# Reading a minibinder's interface with a CENP-V/GFA protein

The target, a CENP-V/GFA domain-containing protein from Onygenales: MSTSTSVLTGGCACSHIRYSSTALPSHLTHCFCIECRKTAGGPFQSYVCFPTAAVTWINEGHEPIYFHASTFARRGFCDKCGSSLVFQMNESPESISLTAGSIDDWDVKWGGSDGDQKEGGQGAAEKEGWDKLIRSSVYYWAREKPSWHKLPNDGVVKYFTDPDIEEQPPGWGGEEEDPWETDKKG

The starting design, a helical minibinder of 92 residues: GGSDEEDEKKAQKVHDRLRELMREYGETDDPEKQQELYEEIKAIIKGLTAEVIKKIRKLLQRVPLEELKSDKEHTAQRFVMYMLRVQYKRLQ

Predicted starting complex, target first:
Amino acid sequence: MSTSTSVLTGGCACSHIRYSSTALPSHLTHCFCIECRKTAGGPFQSYVCFPTAAVTWINEGHEPIYFHASTFARRGFCDKCGSSLVFQMNESPESISLTAGSIDDWDVKWGGSDGDQKEGGQGAAEKEGWDKLIRSSVYYWAREKPSWHKLPNDGVVKYFTDPDIEEQPPGWGGEEEDPWETDKKG
Amino acid sequence: GGSDEEDEKKAQKVHDRLRELMREYGETDDPEKQQELYEEIKAIIKGLTAEVIKKIRKLLQRVPLEELKSDKEHTAQRFVMYMLRVQYKRLQ
């Protein structure tokens, strides 16, 4: 039985909007698509995915403001500081993506600068969850990467668009060229 | 072989229709029209078999960036590819 209800917290830069989750996230995704770049103000946006039911907006009455740029998805942000917080697809309302940068202090939760832990038990379980998340991370939509940004040589799987649905291959390998150029347009 | 050839023809036909709808989505700012296009795309995808979905996704992945004329058309393509993936998984 759960006497512990929250395993992580996060929020916007100004703390106006805060959240907690009873679940660890299932995925860490870095998306280069044009919409993600513009909403992040960077070369890509990073997200972690949760069951919607696991996420609670702690400050009652201070929830994200939503931008519906398309009929496919909504994006939530803090109207006080501009922090991007939420991406959610209309077809998958049971899942919610929160910006990875909005999670409170990843490094401190995972053992600080030297991996030290103040307490045992709880910190160790959270660290294993985060380690698993990082190992399974992926870059999507590298096709739309801005020309001023080099793909990281970080060992993370990179997809030109999104993953193949039959297999989980290592992906496109991180090269700058369009992988379909070898087919030569007929 | 023969069923694969039929799937390829079906995939090309549906791919062409989806591309047309995505272009229309990119050409309008009318929310009611955008909603109609979204619902038509959704209906098309829900009627597809897993084999046809796989073939359509490969065709869409090969569409050159310069053929997507607007940010809205880029958005439509990304979500169509996502919806195809979701439908494929439902059929498994």

The site on the target includes a hydrophobic patch (Phe72, Ala73, Phe87 and Met89) with Thr71 and Glu91 at its edges. It also takes in Cys33, Trp141, Arg143 and Glu144, and an acidic loop running from Phe160 to Pro169.

All structures and outcomes here come from computation, not experiment. Each trial modifies the template, meaning the best design so far.

## 1. Arg62Ile and Met81Lys

The binder's Arg62, in helix 3, lies against the target's Trp180 and forms a salt bridge with Asp183. Its Met81, in helix 4, rests on the target's Trp141. Suppose Arg62Ile and Met81Lys are introduced: is binding predicted to drop?

Yes, it is, and the starting design stays. The variant cannot be placed reliably on the target, so its contacts are unknown. Putting a charge where methionine meets an aromatic ring may be costly, but either substitution could be responsible.

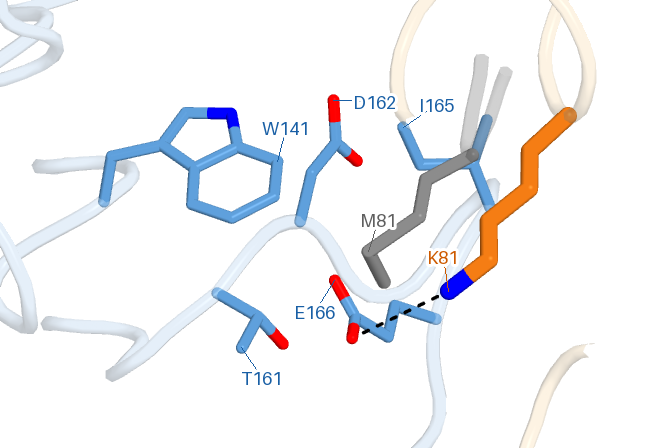
Met81Lys near the target's Trp141 and Asp162, with the old side chain gray, the new one orange and target residues blue. Only one of the repeated predictions is pictured each time, with dashes for its possible hydrogen bonds; only those that persist from model to model count as bonds in the text.

## 2. Gln34Glu and Tyr82Met

In binder helix 2, Gln34 only grazes the target's Thr71. In helix 4, Tyr82 sits on the target's Met89 and hydrogen-bonds to Ser92. Is the design a worse binder after Gln34Glu and Tyr82Met?

No, it is predicted to bind better, and becomes the template. Glu34 remains peripheral, while Met82 contacts the target's Phe87 as well as Met89. The binder's Arg90 also gains a salt bridge to the target's Glu91. Flexible methionine may fit the hydrophobic patch better than tyrosine, though neither substitution is tested alone.

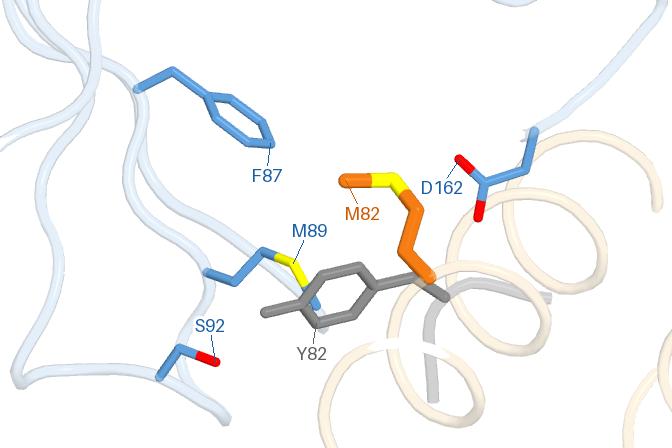
Tyr82Met beside the target's Phe87, Met89 and Ser92.

## 3. Tyr38Leu and Met81Gln

The binder's Tyr38, in helix 2, covers the target's Thr71 and Phe72 and hydrogen-bonds to the Glu91 backbone. Met81 touches the target's Trp141 and Asp162. Do Tyr38Leu and Met81Gln weaken or strengthen the grip?

They weaken the predicted grip greatly, and are discarded. Gln81 keeps Trp141 and hydrogen-bonds to Asp162, but Leu38 hardly reaches Thr71, and the binder's Tyr25 loses its contact with Phe72. The missing tyrosine ring is a likely cause, although Gln81 may share the blame.

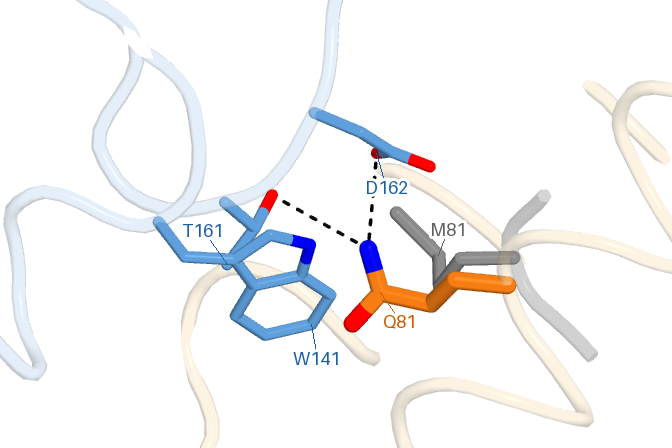
Met81Gln with the target's Trp141, Thr161 and Asp162.

## 4. Val80Thr

The binder's Val80, in helix 4, has no lasting contact with the target. If Val80Thr is introduced, is binding expected to fall?

Yes, it is, so valine stays. Thr80 makes no lasting contact either, but the binder shifts, and its Tyr25 and Ala76 come away from the target's Phe72. Perhaps the new hydroxyl disturbs the binder's own packing, which would change how it presents its helices.

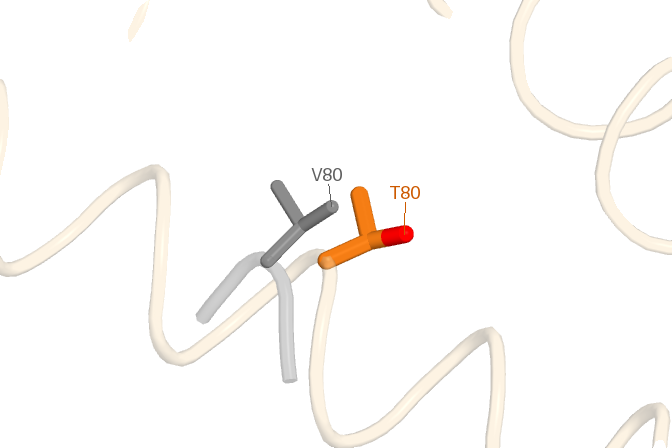
Val80Thr, with no target residue close enough to draw.

## 5. Thr75Leu

Thr75, in binder helix 4, brushes the target's Glu35 and Ser70. Does Thr75Leu make a worse binder than the template?

No, predicted binding is about the same, and the template is unchanged. Leu75 settles against both residues and reaches the target's Phe72. The extra contact brings no clear benefit, possibly because much of it is with polar groups.

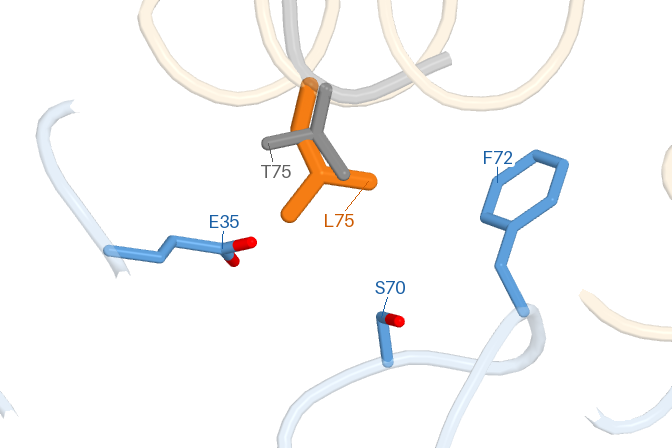
Thr75Leu among the target's Glu35, Ser70 and Phe72.

## 6. Arg85Lys and Arg90Pro

In binder helix 4, Arg85 pairs with the target's Asp162 and leans on Ile165. Arg90 pairs with the target's Glu91 and Glu94 and hydrogen-bonds to the Glu91 backbone. Do Arg85Lys and Arg90Pro loosen or tighten the hold?

They are predicted to loosen it, and both arginines stay. Lys85 switches to the target's Asp164, while Pro90 makes no persistent contact. Proline removes a charge suited to this acidic surface and may also distort the helix end, though the two substitutions cannot be judged separately.

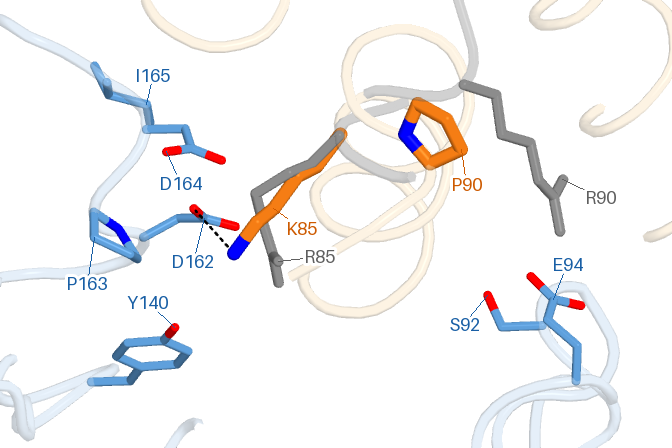
Arg85Lys and Arg90Pro near the target's Glu94, Asp162, Asp164 and Ile165.

## 7. Gln61His, Asp71Arg and Gln87Tyr

The binder's Gln61, in helix 3, hydrogen-bonds to the target's Asp164. Its Asp71 and Gln87, in helix 4, have no regular partners. With Gln61His, Asp71Arg and Gln87Tyr, is binding predicted to drop?

No, it is predicted to stay level, and the template stands. His61 hydrogen-bonds to the target's Thr161, and Tyr87 to its Glu91. However, Arg71 touches the target's Ile34 close to the positive Lys38, and the binder's Arg90 loses its salt bridge to Glu91. Gains and losses may cancel.

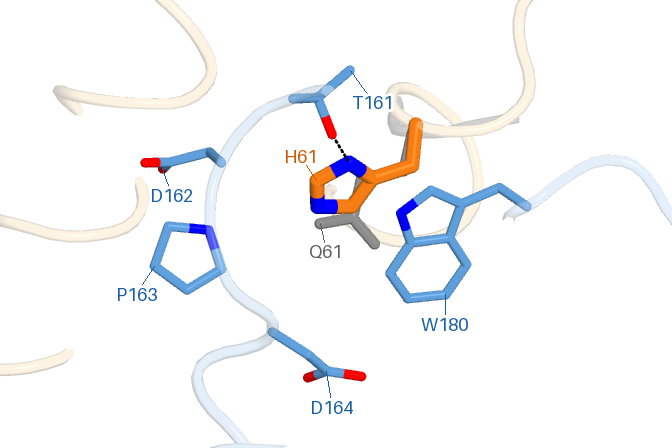
Gln61His beside the target's Thr161, Asp162 and Asp164.

## 8. Arg78His

The binder's Arg78, in helix 4, lies along the target's Cys33 and Trp141 and forms a salt bridge with Glu144. Is the design a poorer binder after Arg78His?

Yes, it is predicted to bind worse, so arginine stays. His78 keeps Cys33 and Trp141 but loses Glu144. Shorter and mostly neutral, histidine probably lacks the reach and charge for that pairing.

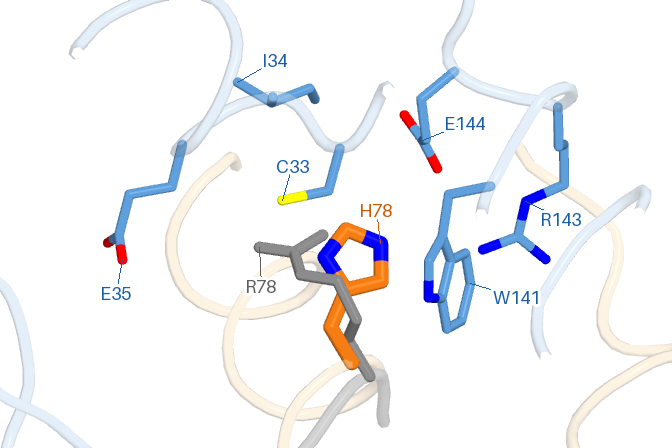
Arg78His with the target's Cys33, Trp141 and Glu144.

## 9. Phe79Val

Phe79, in binder helix 4, nestles among the target's Phe72, Ala73, Phe87 and Met89. Does Phe79Val weaken or strengthen the grip?

It weakens the predicted grip sharply, and is not kept. Val79 touches only Phe72. Valine is hydrophobic too, but apparently too small to span the patch. As a lone substitution, it gives direct evidence that the phenylalanine matters.

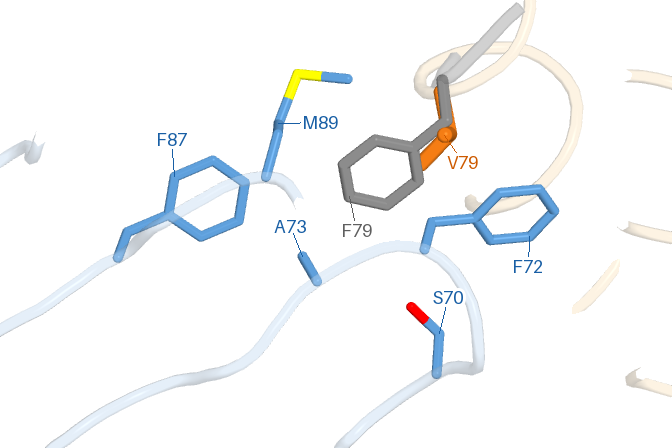
Phe79Val against the target's Phe72, Ala73, Phe87 and Met89.

## 10. Val14Ala, Gln61His and His74Ala

The binder's Val14, in helix 1, has no consistent target contact. Gln61 hydrogen-bonds to the target's Asp164, and His74, in helix 4, skims the target's Arg143 and Glu144. Suppose Val14Ala, Gln61His and His74Ala are introduced: is binding predicted to drop?

No, it is predicted to rise, and all three enter the template. Neither alanine holds a target contact, while His61 hydrogen-bonds to the target's Thr161 and rests on Trp180. The binder's Ile41 also meets the target's Phe72. Histidine's mix of ring and polar atoms may help, but it also appears in the neutral trial 7, so it cannot take sole credit.

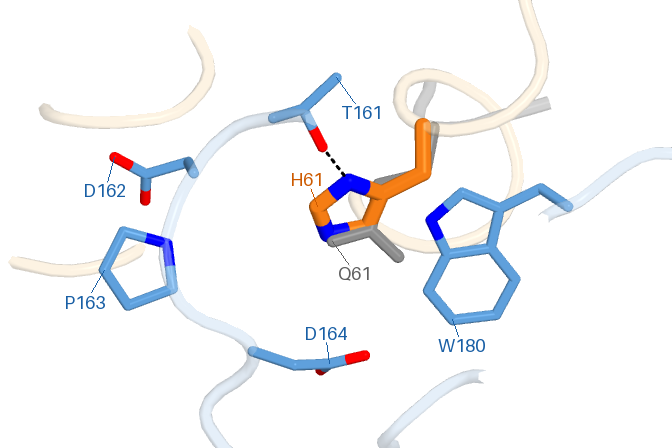
Gln61His near the target's Thr161, Asp164 and Trp180.

## 11. Arg57Met and Arg78Lys

Arg57, in binder helix 3, pairs with the target's Asp162, hydrogen-bonds to the Pro163 backbone and touches Ile165. Arg78 still spans the target's Cys33, Trp141 and Glu144. Do Arg57Met and Arg78Lys make a worse binder?

Yes, predicted binding is worse, and neither is kept. Met57 makes only glancing contact. Lys78 keeps Cys33 and Trp141 but misses Glu144, and sits near the target's like-charged Arg75. Either loss could matter. Since histidine also misses Glu144, arginine's long reach seems useful at position 78.

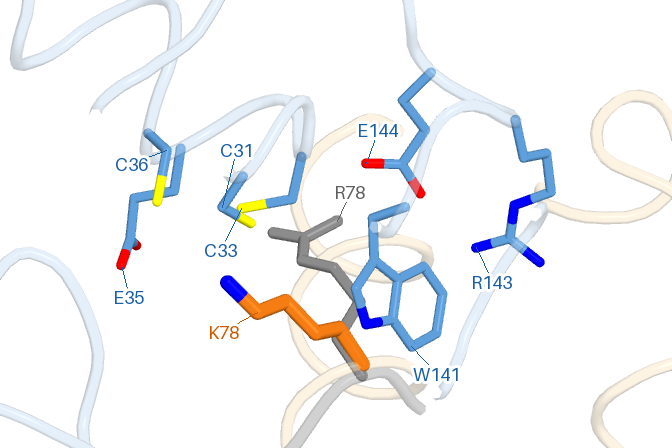
Arg78Lys with the target's Cys33, Trp141, Arg143 and Glu144.

## 12. Ile41Leu and Leu68Asp

The binder's Ile41, in helix 2, rests on the target's Phe72. Its Leu68, in a loop, just reaches the target's Arg143. Do Ile41Leu and Leu68Asp loosen or tighten the hold?

The modelled hold loosens, so the template stays. Leu41 still meets Phe72, but Asp68 forms no salt bridge with Arg143, and the binder's Gln77 loses its hydrogen bond to that arginine. Replacing leucine with a charge may unsettle the loop, though the contacts leave the cause uncertain.

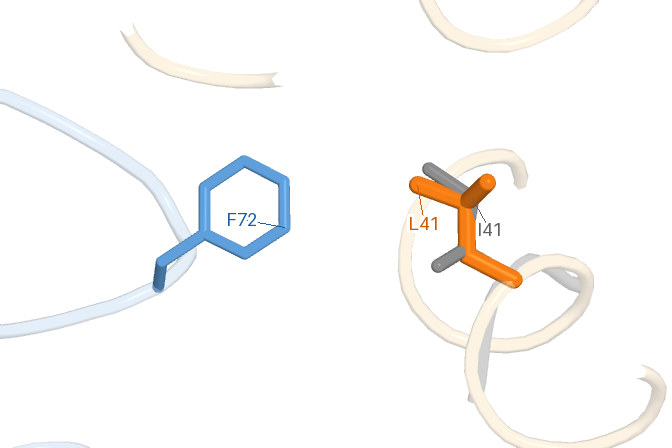
Ile41Leu beside the target's Phe72.

## 13. Arg62Phe

In the current template, the binder's Arg62 lies against the target's Trp180 without a salt bridge. If Arg62Phe is introduced, is binding expected to fall?

No, it is expected to rise, and this becomes the template. Phe62 rests on the target's Glu167, while neighboring His61 gains contact with Ile165 and a hydrogen bond to the Glu167 backbone. The binder's Arg85 and Tyr88 lose Ile165. The ring may help seat the acidic loop against helix 3. Isoleucine here, tested only alongside Met81Lys, offers no clean comparison.

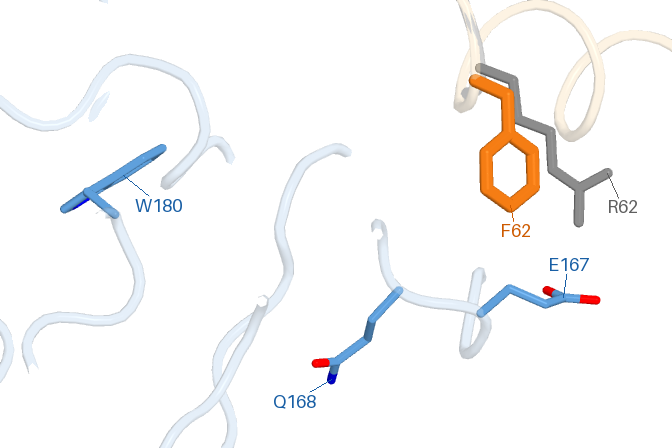
Arg62Phe near the target's Glu167, Gln168 and Trp180.

## 14. Arg57Asp, Phe79Trp and Lys89Glu

The binder's Arg57 pairs with the target's Asp162, and Phe79 occupies the hydrophobic patch. Lys89, in helix 4, grazes the target's Asp164. Is the design a worse binder after Arg57Asp, Phe79Trp and Lys89Glu?

Yes, it is predicted to be far worse, and is set aside. No trustworthy binding arrangement emerges. Both charge reversals would face an acidic loop, and tryptophan may crowd the patch, but their individual effects are unknown.

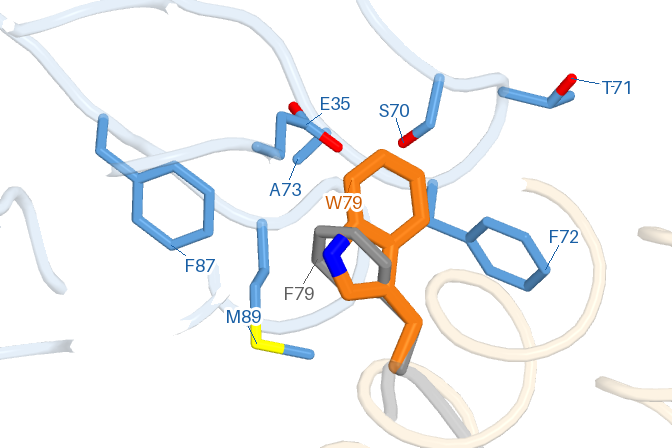
Phe79Trp, with the variant laid onto the earlier design's pose, beside the target's Phe72, Phe87 and Met89.

## 15. Ala74Arg and Phe79His

The binder's Ala74 lightly touches the target's Arg143 and Glu144, while Phe79 contacts Phe72, Ala73, Phe87 and Met89. Do Ala74Arg and Phe79His weaken or strengthen the grip?

They are predicted to weaken it, and neither is kept. Arg74 stays marginal, and His79 retains Phe72 and Met89 but loses Ala73 and Phe87. A smaller, more polar ring probably suits this patch less well, although Arg74 may contribute to the decline.

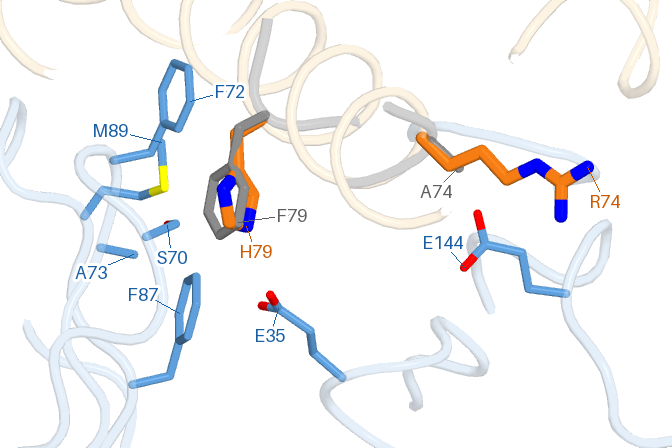
Phe79His and Ala74Arg near the target's Phe72, Phe87, Met89 and Glu144.

## What this target wants

The best design comes from trial 13 and carries Val14Ala, Gln34Glu, Gln61His, Arg62Phe, His74Ala and Tyr82Met. It is predicted to bind far better than the start, with a confidently modelled interface.

Its sequence is: GGSDEEDEKKAQKAHDRLRELMREYGETDDPEKEQELYEEIKAIIKGLTAEVIKKIRKLLHFVPLEELKSDKEATAQRFVMMMLRVQYKRLQ

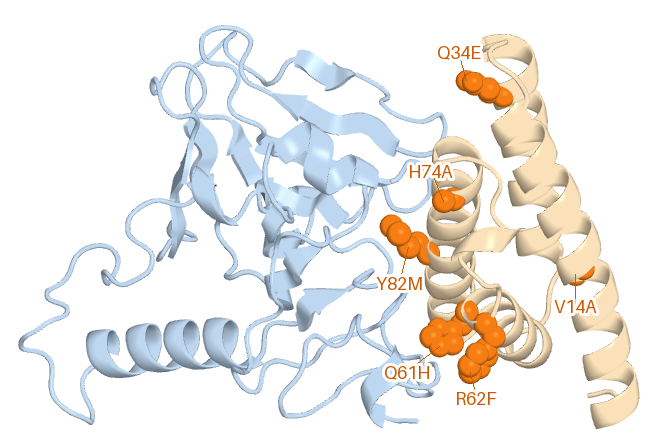
The final complex, with the target pale blue, the binder pale orange and side chains that differ from the start shown as orange spheres.

The predictions favor close hydrophobic packing on the target's Phe72, Phe87 and Met89. Phenylalanine at binder position 79 has the clearest support, with Met82 beside it and Tyr25, Tyr38 and Ile41 around the target's Phe72.

Beyond that patch, they favor arginines at binder positions 57, 78, 85 and 90, reaching the target's Asp162, Glu144 and Glu94. The binder's Met81 stays on the target's Trp141, and His61 and Phe62 provide rings against the acidic loop.

They disfavor a smaller side chain at binder position 79, histidine at 78 and threonine at 80. On the weaker evidence of combined substitutions, they also argue against losing Tyr38, making position 81 polar, placing proline at 90, or turning negative charges toward the target's acidic loop.